The target is a bacterial AraC family transcriptional regulator, possibly a single domain of it.

Target sequence: MSDITSSSLDESFIQKTIKTVEEHIENPQFSVEELSSIIGMSRSNLYNKLMSITGSSPSEFIRIIRLKKSLKLLEKTQMTVAEVAYKVGFNTPKIFTHYFKEEYKMTPTEYRKQKEQSPQS

Starting nanobody, numbered sequentially along the chain like the target: QVQLVESGGGLVQAGASLRLSCAASGSISYLLSYTMGWYRQAPGKQRELVAAIIGFFGVTNYADSVKGRFTISRDRAKNMVYLQMNSLKPEDTAVYYCNFDRTSRGREYDSWGQGTQVTVSS

In silico complex, binder last:
Amino acid sequence: MSDITSSSLDESFIQKTIKTVEEHIENPQFSVEELSSIIGMSRSNLYNKLMSITGSSPSEFIRIIRLKKSLKLLEKTQMTVAEVAYKVGFNTPKIFTHYFKEEYKMTPTEYRKQKEQSPQS
Amino acid sequence: QVQLVESGGGLVQAGASLRLSCAASGSISYLLSYTMGWYRQAPGKQRELVAAIIGFFGVTNYADSVKGRFTISRDRAKNMVYLQMNSLKPEDTAVYYCNFDRTSRGREYDSWGQGTQVTVSS
């Protein structure tokens, strides 16, 4: 594949994917099947393209986007961890905390405290 | 297999700055799926995290002892990660190691460099 051509198309695809997930972020039922339908790709092609660009499966990428969106809520609001978990589309606060810790190596509560103590990070 | 080479260490006075670089080479796929980090180890101590830049979105995390003084960054086109170290203290003296880590999906993929010595004199 051409790095220049693939890079431009890849950026467009990634931005469309992120936007689509963000538009459905509160819905915990939003699935890879729905994403593939909206993007206009088979599930297999979506998997292959996300894997080649991001190294993540579609389900992993949806989760990563949800976790990323949770950071601003933790920083900018007084929502409880449970409220944040539901707002970004996790089924339970326990599942949210598990994946947040896996991704960021700290709990959502620890993240919030870190940002209160160090506003420049 | 990813190979990592650190550079930029040295002997400096307290209050000085250094910039560490980590060059990655070899079979690098999916660079943005890695957590890329700097760790340090002083004699007789365990290796500790200094700074990390995490995943596709590049979220940063810092040890409390270096917040506001150190900045991690990366350049995906050049397969580089950097640590800008300002206001260095004698307590920052250590061997600094670069790490690229991808432990999700049932597969450990963890690569370390050889380290670069940073010595901060009072």

All structures and binding outcomes described here are computed predictions rather than measurements.

The first candidate carries F56I/V59N in the binder's CDR2. F56 rests against target residues I14, T54 and F61, and V59 against K68, L71 and Y104. Relative to the starting design, the variant is predicted to reduce binding sharply. The pose shifts, I56 loses target I14 and N59 loses K68, and a new salt bridge from binder R105 to target E103 does not compensate. Both replacements remove nonpolar surface, a likely cost, and the starting design remains the current lead.

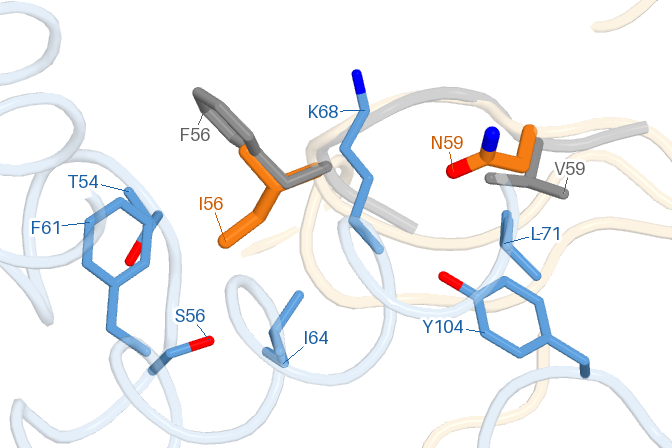
F56I/V59N near target T54, F61, K68, L71 and Y104, with old side chains gray, new ones orange and target residues blue. Each close-up shows one of several predicted models, with close polar atoms joined by dashes; some don't hold up in repeat predictions, and the text doesn't count them.

In I54T/F57L, binder I54 starts against target E103 and Y104, and F57 against the helical residues I18, I64, I65 and K68. Modelled engagement of the target wanes. In a shifted pose, T54 no longer reaches Y104, L57 falls short of I18, and binder N61 loses its contacts. Leucine may be too small for the space the ring occupies, though either replacement could contribute.

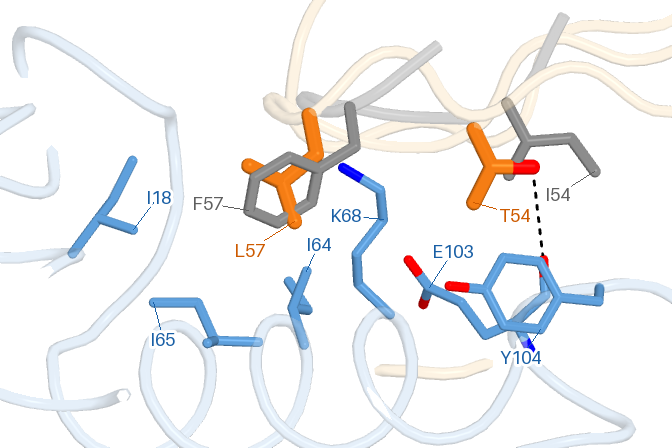
I54T/F57L beside target I18, I64, I65, K68, E103 and Y104.

Y30E/V59L replaces V59 again, along with the CDR1 tyrosine that lies across target M51, S52, T54 and G55. The predicted effect on binding is unfavorable. The binder shifts, with E30 only grazing target G55 and L59 retaining just Y104. Glutamate seems poorly suited to this uncharged patch, and the longer leucine may not fit where valine does.

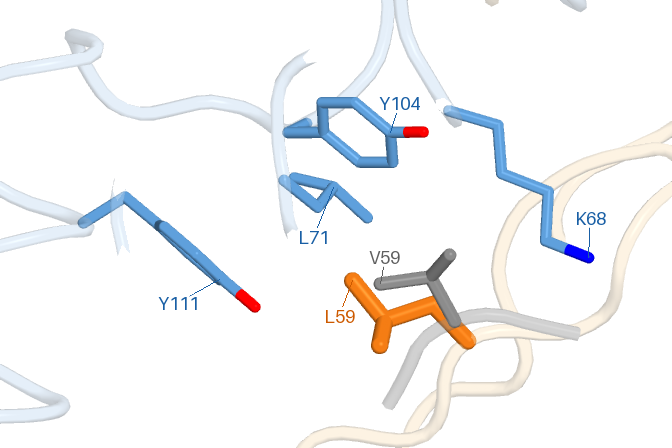
V59L with target K68, L71, Y104 and Y111.

Y30D/S33T pairs another replacement of that tyrosine with one at binder S33, which only brushes target T54 and G55. Predicted binding is impaired. The pose moves, and T33 settles against both residues, but D30 finds no lasting partner. As with glutamate, a negative charge probably gives nothing in return for the lost ring.

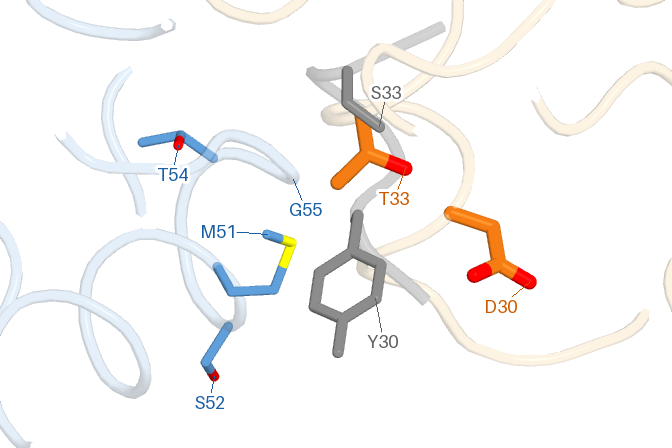
Y30D/S33T beside target M51, S52, T54 and G55.

S33K/F56R puts positive charges at the lightly engaged S33 and at F56, the neighbor of target I14, T54 and F61. The variant is expected to reduce binding greatly. No reliable pose emerges, so its contacts cannot be read. Burying arginine among largely nonpolar residues is a plausible cost, and the lysine cannot be judged separately.

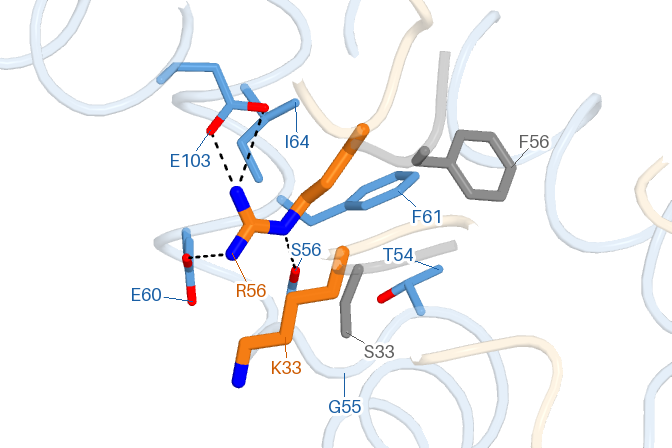
S33K/F56R near target T54, G55, E60, F61 and I64.

S33L/F57Q changes the same serine and the ring that meets target I18, I64, I65 and K68. Computed engagement wanes severely. The binder adopts a different pose, in which neither new residue holds a steady contact. A polar amide is probably a poor partner for a cluster of isoleucines.

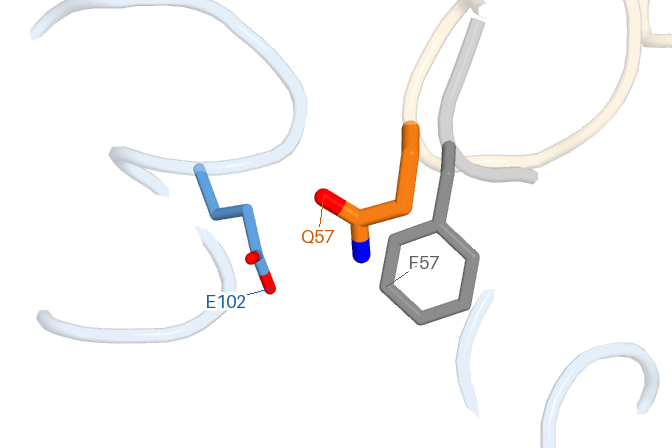
F57Q and target E102, with the previous binder laid onto the new pose.

S33V/F57S revisits these positions, one at the edge of target T54 and G55, the other within the isoleucine cluster. The prediction for binding is strongly unfavorable. The complex has no dependable arrangement, perhaps because serine would leave most of the phenylalanine's space empty. The starting design is still the current lead.

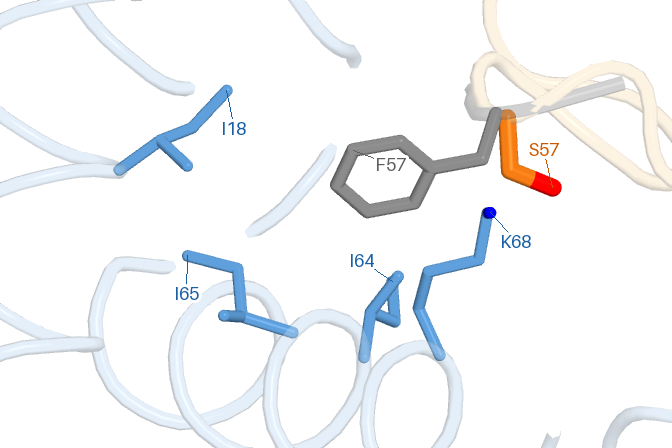
F57S laid onto the earlier design's pose, beside target I18, I64, I65 and K68.

Y30N/I54M replaces the tyrosine over target M51, S52, T54 and G55 and the isoleucine against E103 and Y104. Predicted binding is improved, and this candidate becomes the current lead. N30 hydrogen-bonds to the backbone of target S52 and I53 while touching T54 and G55, and M54 keeps Y104. Binder T35 also reaches target K105, and binder K67 bonds to S118. Unlike a carboxylate, asparagine can donate hydrogen bonds to carbonyls at a helix end. That may explain the gain, although methionine could share the credit.

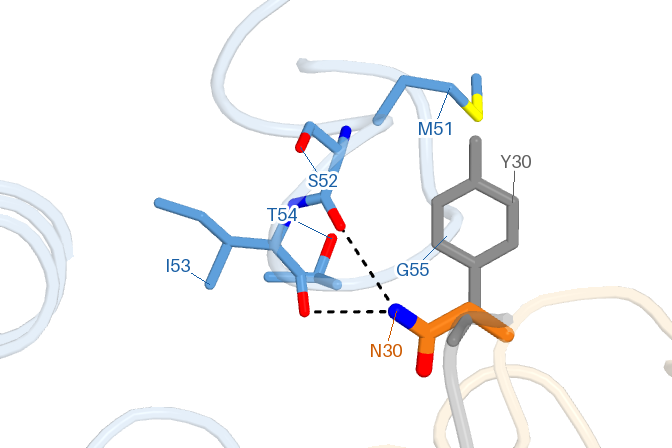
Y30N beside target M51, S52, I53, T54 and G55.

V59S/D101E changes the valine touching target K68, L71 and Y104 and a CDR3 aspartate that forms a salt bridge with target K105. Relative to the current lead, the variant is predicted to reduce binding sharply. E101 keeps the bridge, but S59 touches only Y104, and the new contacts of binder T35 and K67 disappear. The loss of valine's nonpolar branches is the likelier cause.

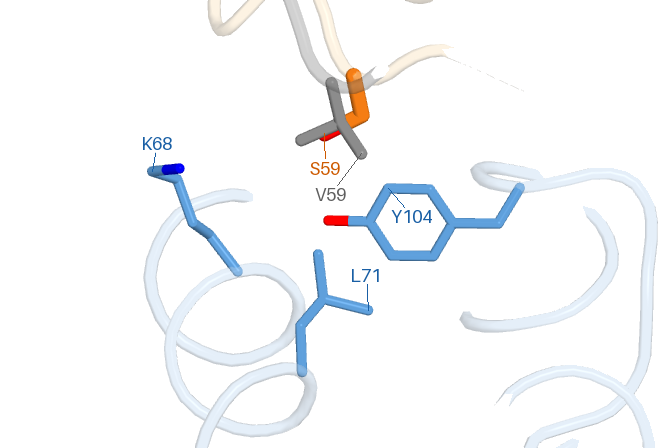
V59S with target K68, L71 and Y104.

In L32T/T103H, binder L32 begins in faint contact with target I53 and T54, and binder T103 lies against target E103. Modelled engagement wanes. T32 is as loosely placed as the leucine, while H103 keeps its contact and adds a hydrogen bond to E103. These contacts do not explain the decline.

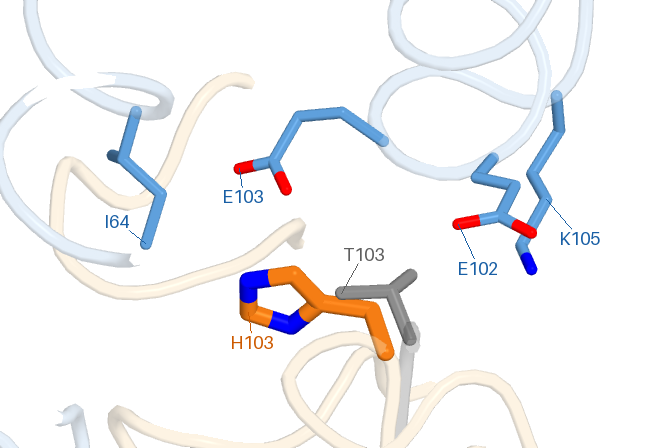
T103H near target I64, E102, E103 and K105.

F56N/F57L replaces both CDR2 rings, which together cover target I14, I18, T54, F61, I64, I65 and K68. The computed effect on binding is strongly unfavorable. No trustworthy pose is found, suggesting that an amide and a smaller aliphatic group cannot anchor the loop on this hydrophobic surface.

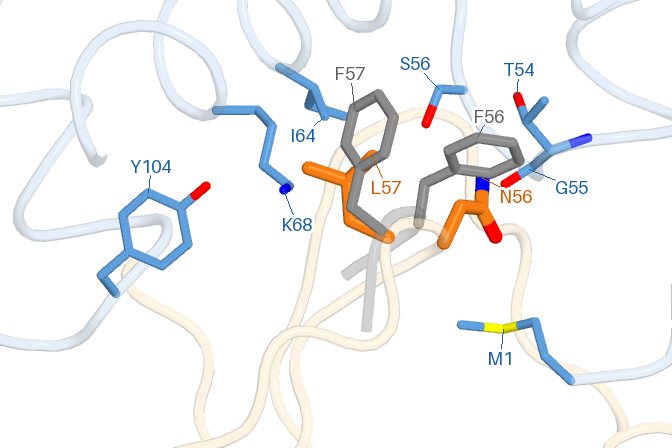
F56N/F57L laid onto the earlier design's pose, near target T54, I64, K68 and Y104.

F57Y/T103A adds a hydroxyl to the ring in the target's isoleucine cluster and trims the threonine beside target E103. Predicted binding is essentially preserved, and the current lead stays. Y57 keeps target I64 and K68 but loses I18 and I65, binder F56 picks up I18, and A103 touches target E102. Retaining an aromatic ring may let the loop adjust at little cost.

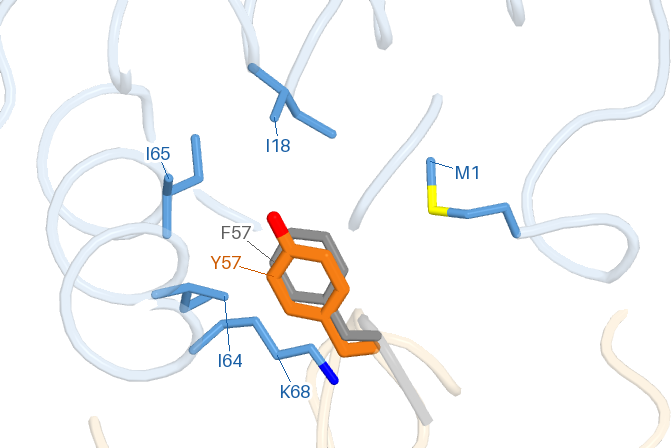
F57Y with target I18, I64, I65 and K68.

F56W/D101F enlarges the ring against target I14, T54 and F61 and replaces the aspartate paired with K105. The variant is expected to reduce binding greatly. W56 spreads over target I4, I18, T54, F61, I64 and I65 but leaves I14. F101 touches K105 without a salt bridge, and binder N30 loses its bond to target I53. The bulky indole may disturb the fit, or the lost charge pair may matter in this setting. Broader contact alone evidently does not ensure a better prediction.

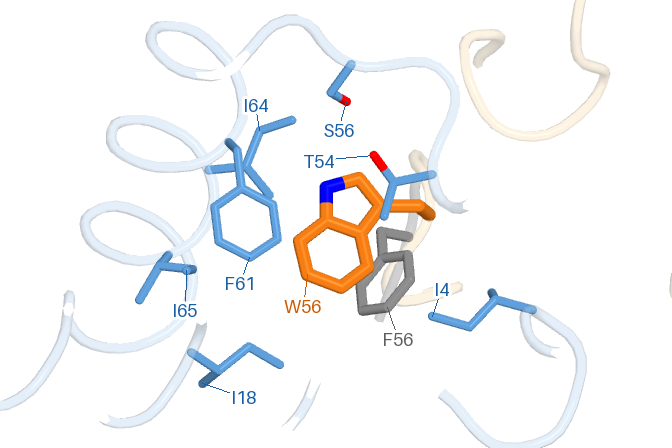
F56W among target I4, I18, T54, F61, I64 and I65.

S33R/M54S alters the serine now resting on target G55 and the methionine against Y104. Modelled engagement intensifies, making this candidate the current lead. R33 keeps G55 and forms a salt bridge with target E60, while S54 touches both E103 and Y104. Binder L49 and A52 meet target K105, and binder N61 trades its bond to Q114 for one to the Y104 backbone. The small serine may let the binder sit closer, and the charge pair may help, but their effects are not separated.

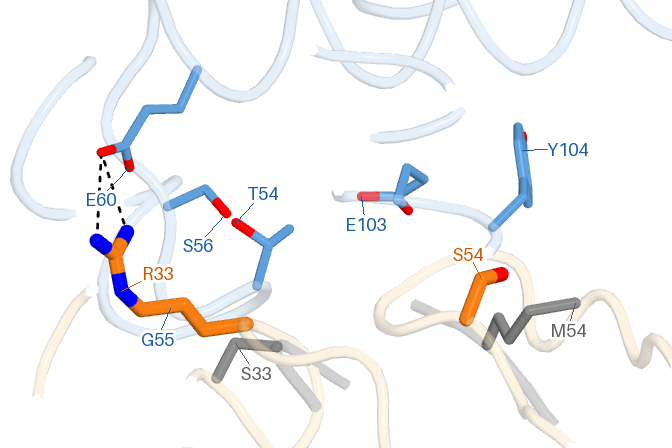
S33R/M54S near target G55, E60, E103 and Y104.

L32Y/S54I introduces larger side chains where binder L32 skims target I53 and T54 and binder S54 meets E103 and Y104. The predicted effect on binding is unfavorable. Y32 rests on target T54, but I54 keeps only Y104. Binder T35 loses its hydrogen bond to the E103 backbone, and both T35 and L49 lose target K105. This fits the idea that branched bulk at position 54 holds the surfaces apart, though the tyrosine may also be responsible.

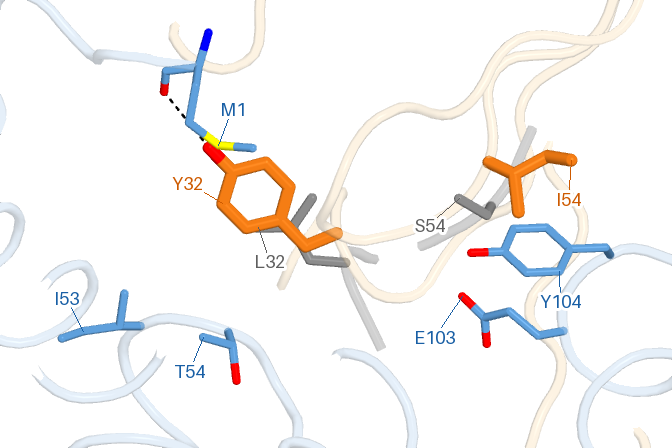
L32Y/S54I with target I53, T54, E103 and Y104.

F56D/F57I again replaces the two rings on the hydrophobic surface around target I14, I18, F61 and I64. Predicted binding is severely impaired, and no convincing pose forms. Aspartate would be costly to bury here, and isoleucine, though nonpolar, lacks the broad face of a ring.

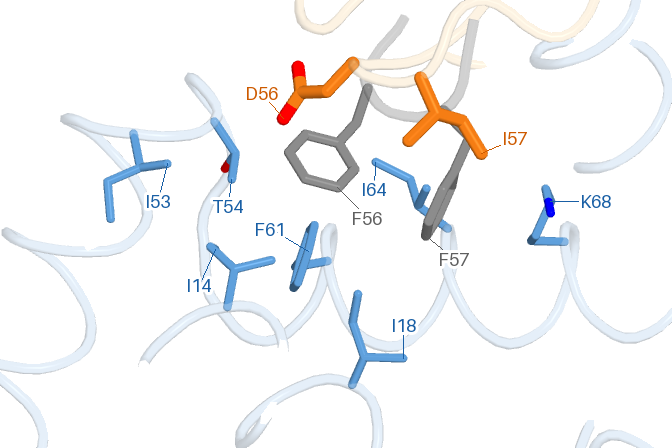
F56D/F57I laid onto the earlier design's pose, near target I14, I18, F61 and I64.

F56N/F57P changes the same pair, F56 by target I14 and F61 and F57 by I18, I64 and I65. The variant is predicted to reduce binding sharply, and its placement is again unreliable. Beyond the loss of aromatic surface, proline may distort the CDR2 backbone.

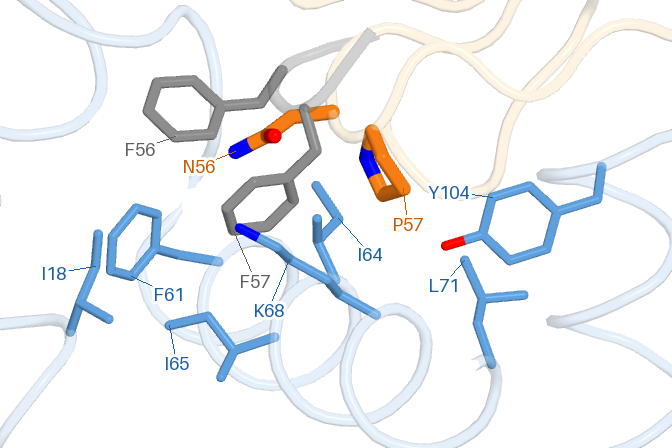
F56N/F57P near target I18, F61, I64, I65 and K68.

R33S/D101Y replaces the arginine that touches target G55 and pairs with E60, together with D101, which has no stable target contact in the current lead. Computed engagement intensifies, and both replacements are carried forward. S33 keeps G55, Y101 lies against target E102 and K105, and binder N30 gains contact with target T54. Tyrosine probably makes use of an idle position by covering the nonpolar stems of these charged side chains. The salt bridge to E60 appears dispensable in this combination.

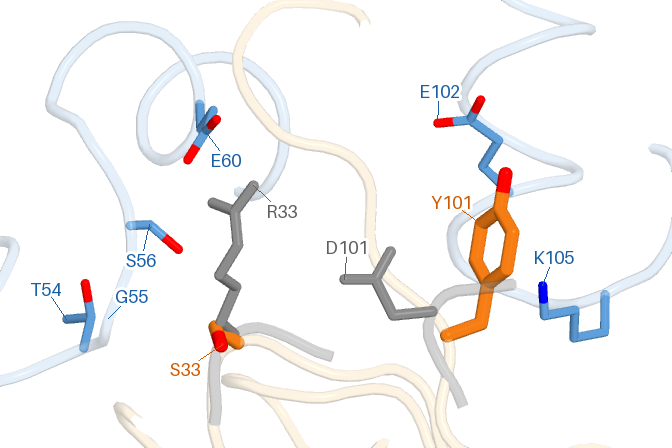
R33S/D101Y with target G55, E60, E102 and K105.

This candidate is the best design overall. It differs from the start by Y30N/I54S/D101Y, its interface is modelled with confidence, and its predicted binding is far better.

Final sequence: QVQLVESGGGLVQAGASLRLSCAASGSISNLLSYTMGWYRQAPGKQRELVAAISGFFGVTNYADSVKGRFTISRDRAKNMVYLQMNSLKPEDTAVYYCNFYRTSRGREYDSWGQGTQVTVSS

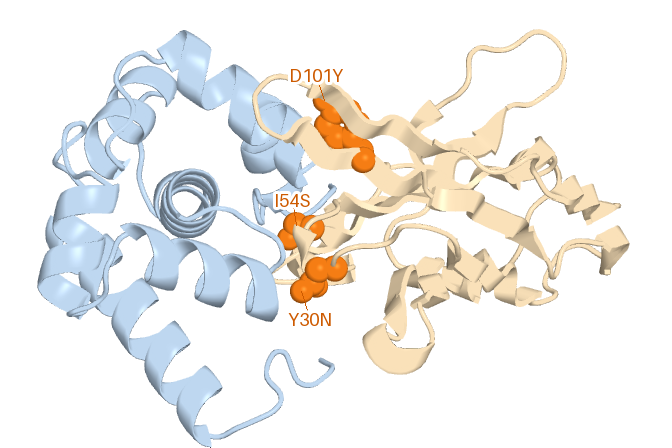
The whole final complex, with the target pale blue, the binder pale orange and side chains that differ from the start shown as orange spheres.

The predictions favor a hydrophobic center in CDR2. Binder F56 covers target I4, I14, T54 and F61, F57 covers I18, I64, I65 and K68, and V59 fits against K68, L71 and Y104. Every candidate that replaces F56 or V59 fares worse, and at position 57 only tyrosine appears in a candidate that holds level.

Around this center, they favor a neutral hydrogen-bond donor, asparagine, at binder position 30, facing the backbone of target S52 and I53. A small serine at 54 accompanies close contact along target E103 to K105, and tyrosine at 101 covers E102 and K105. Position 33 accommodates serine or arginine.

The predictions argue against charged, polar or aliphatic replacements for the two rings, tryptophan at 56, acids at 30, and longer or polar side chains at 59. Because every candidate changes two residues together, these preferences are inferences from pairs, and an added hydrogen bond or salt bridge seems to help only when the central fit is kept.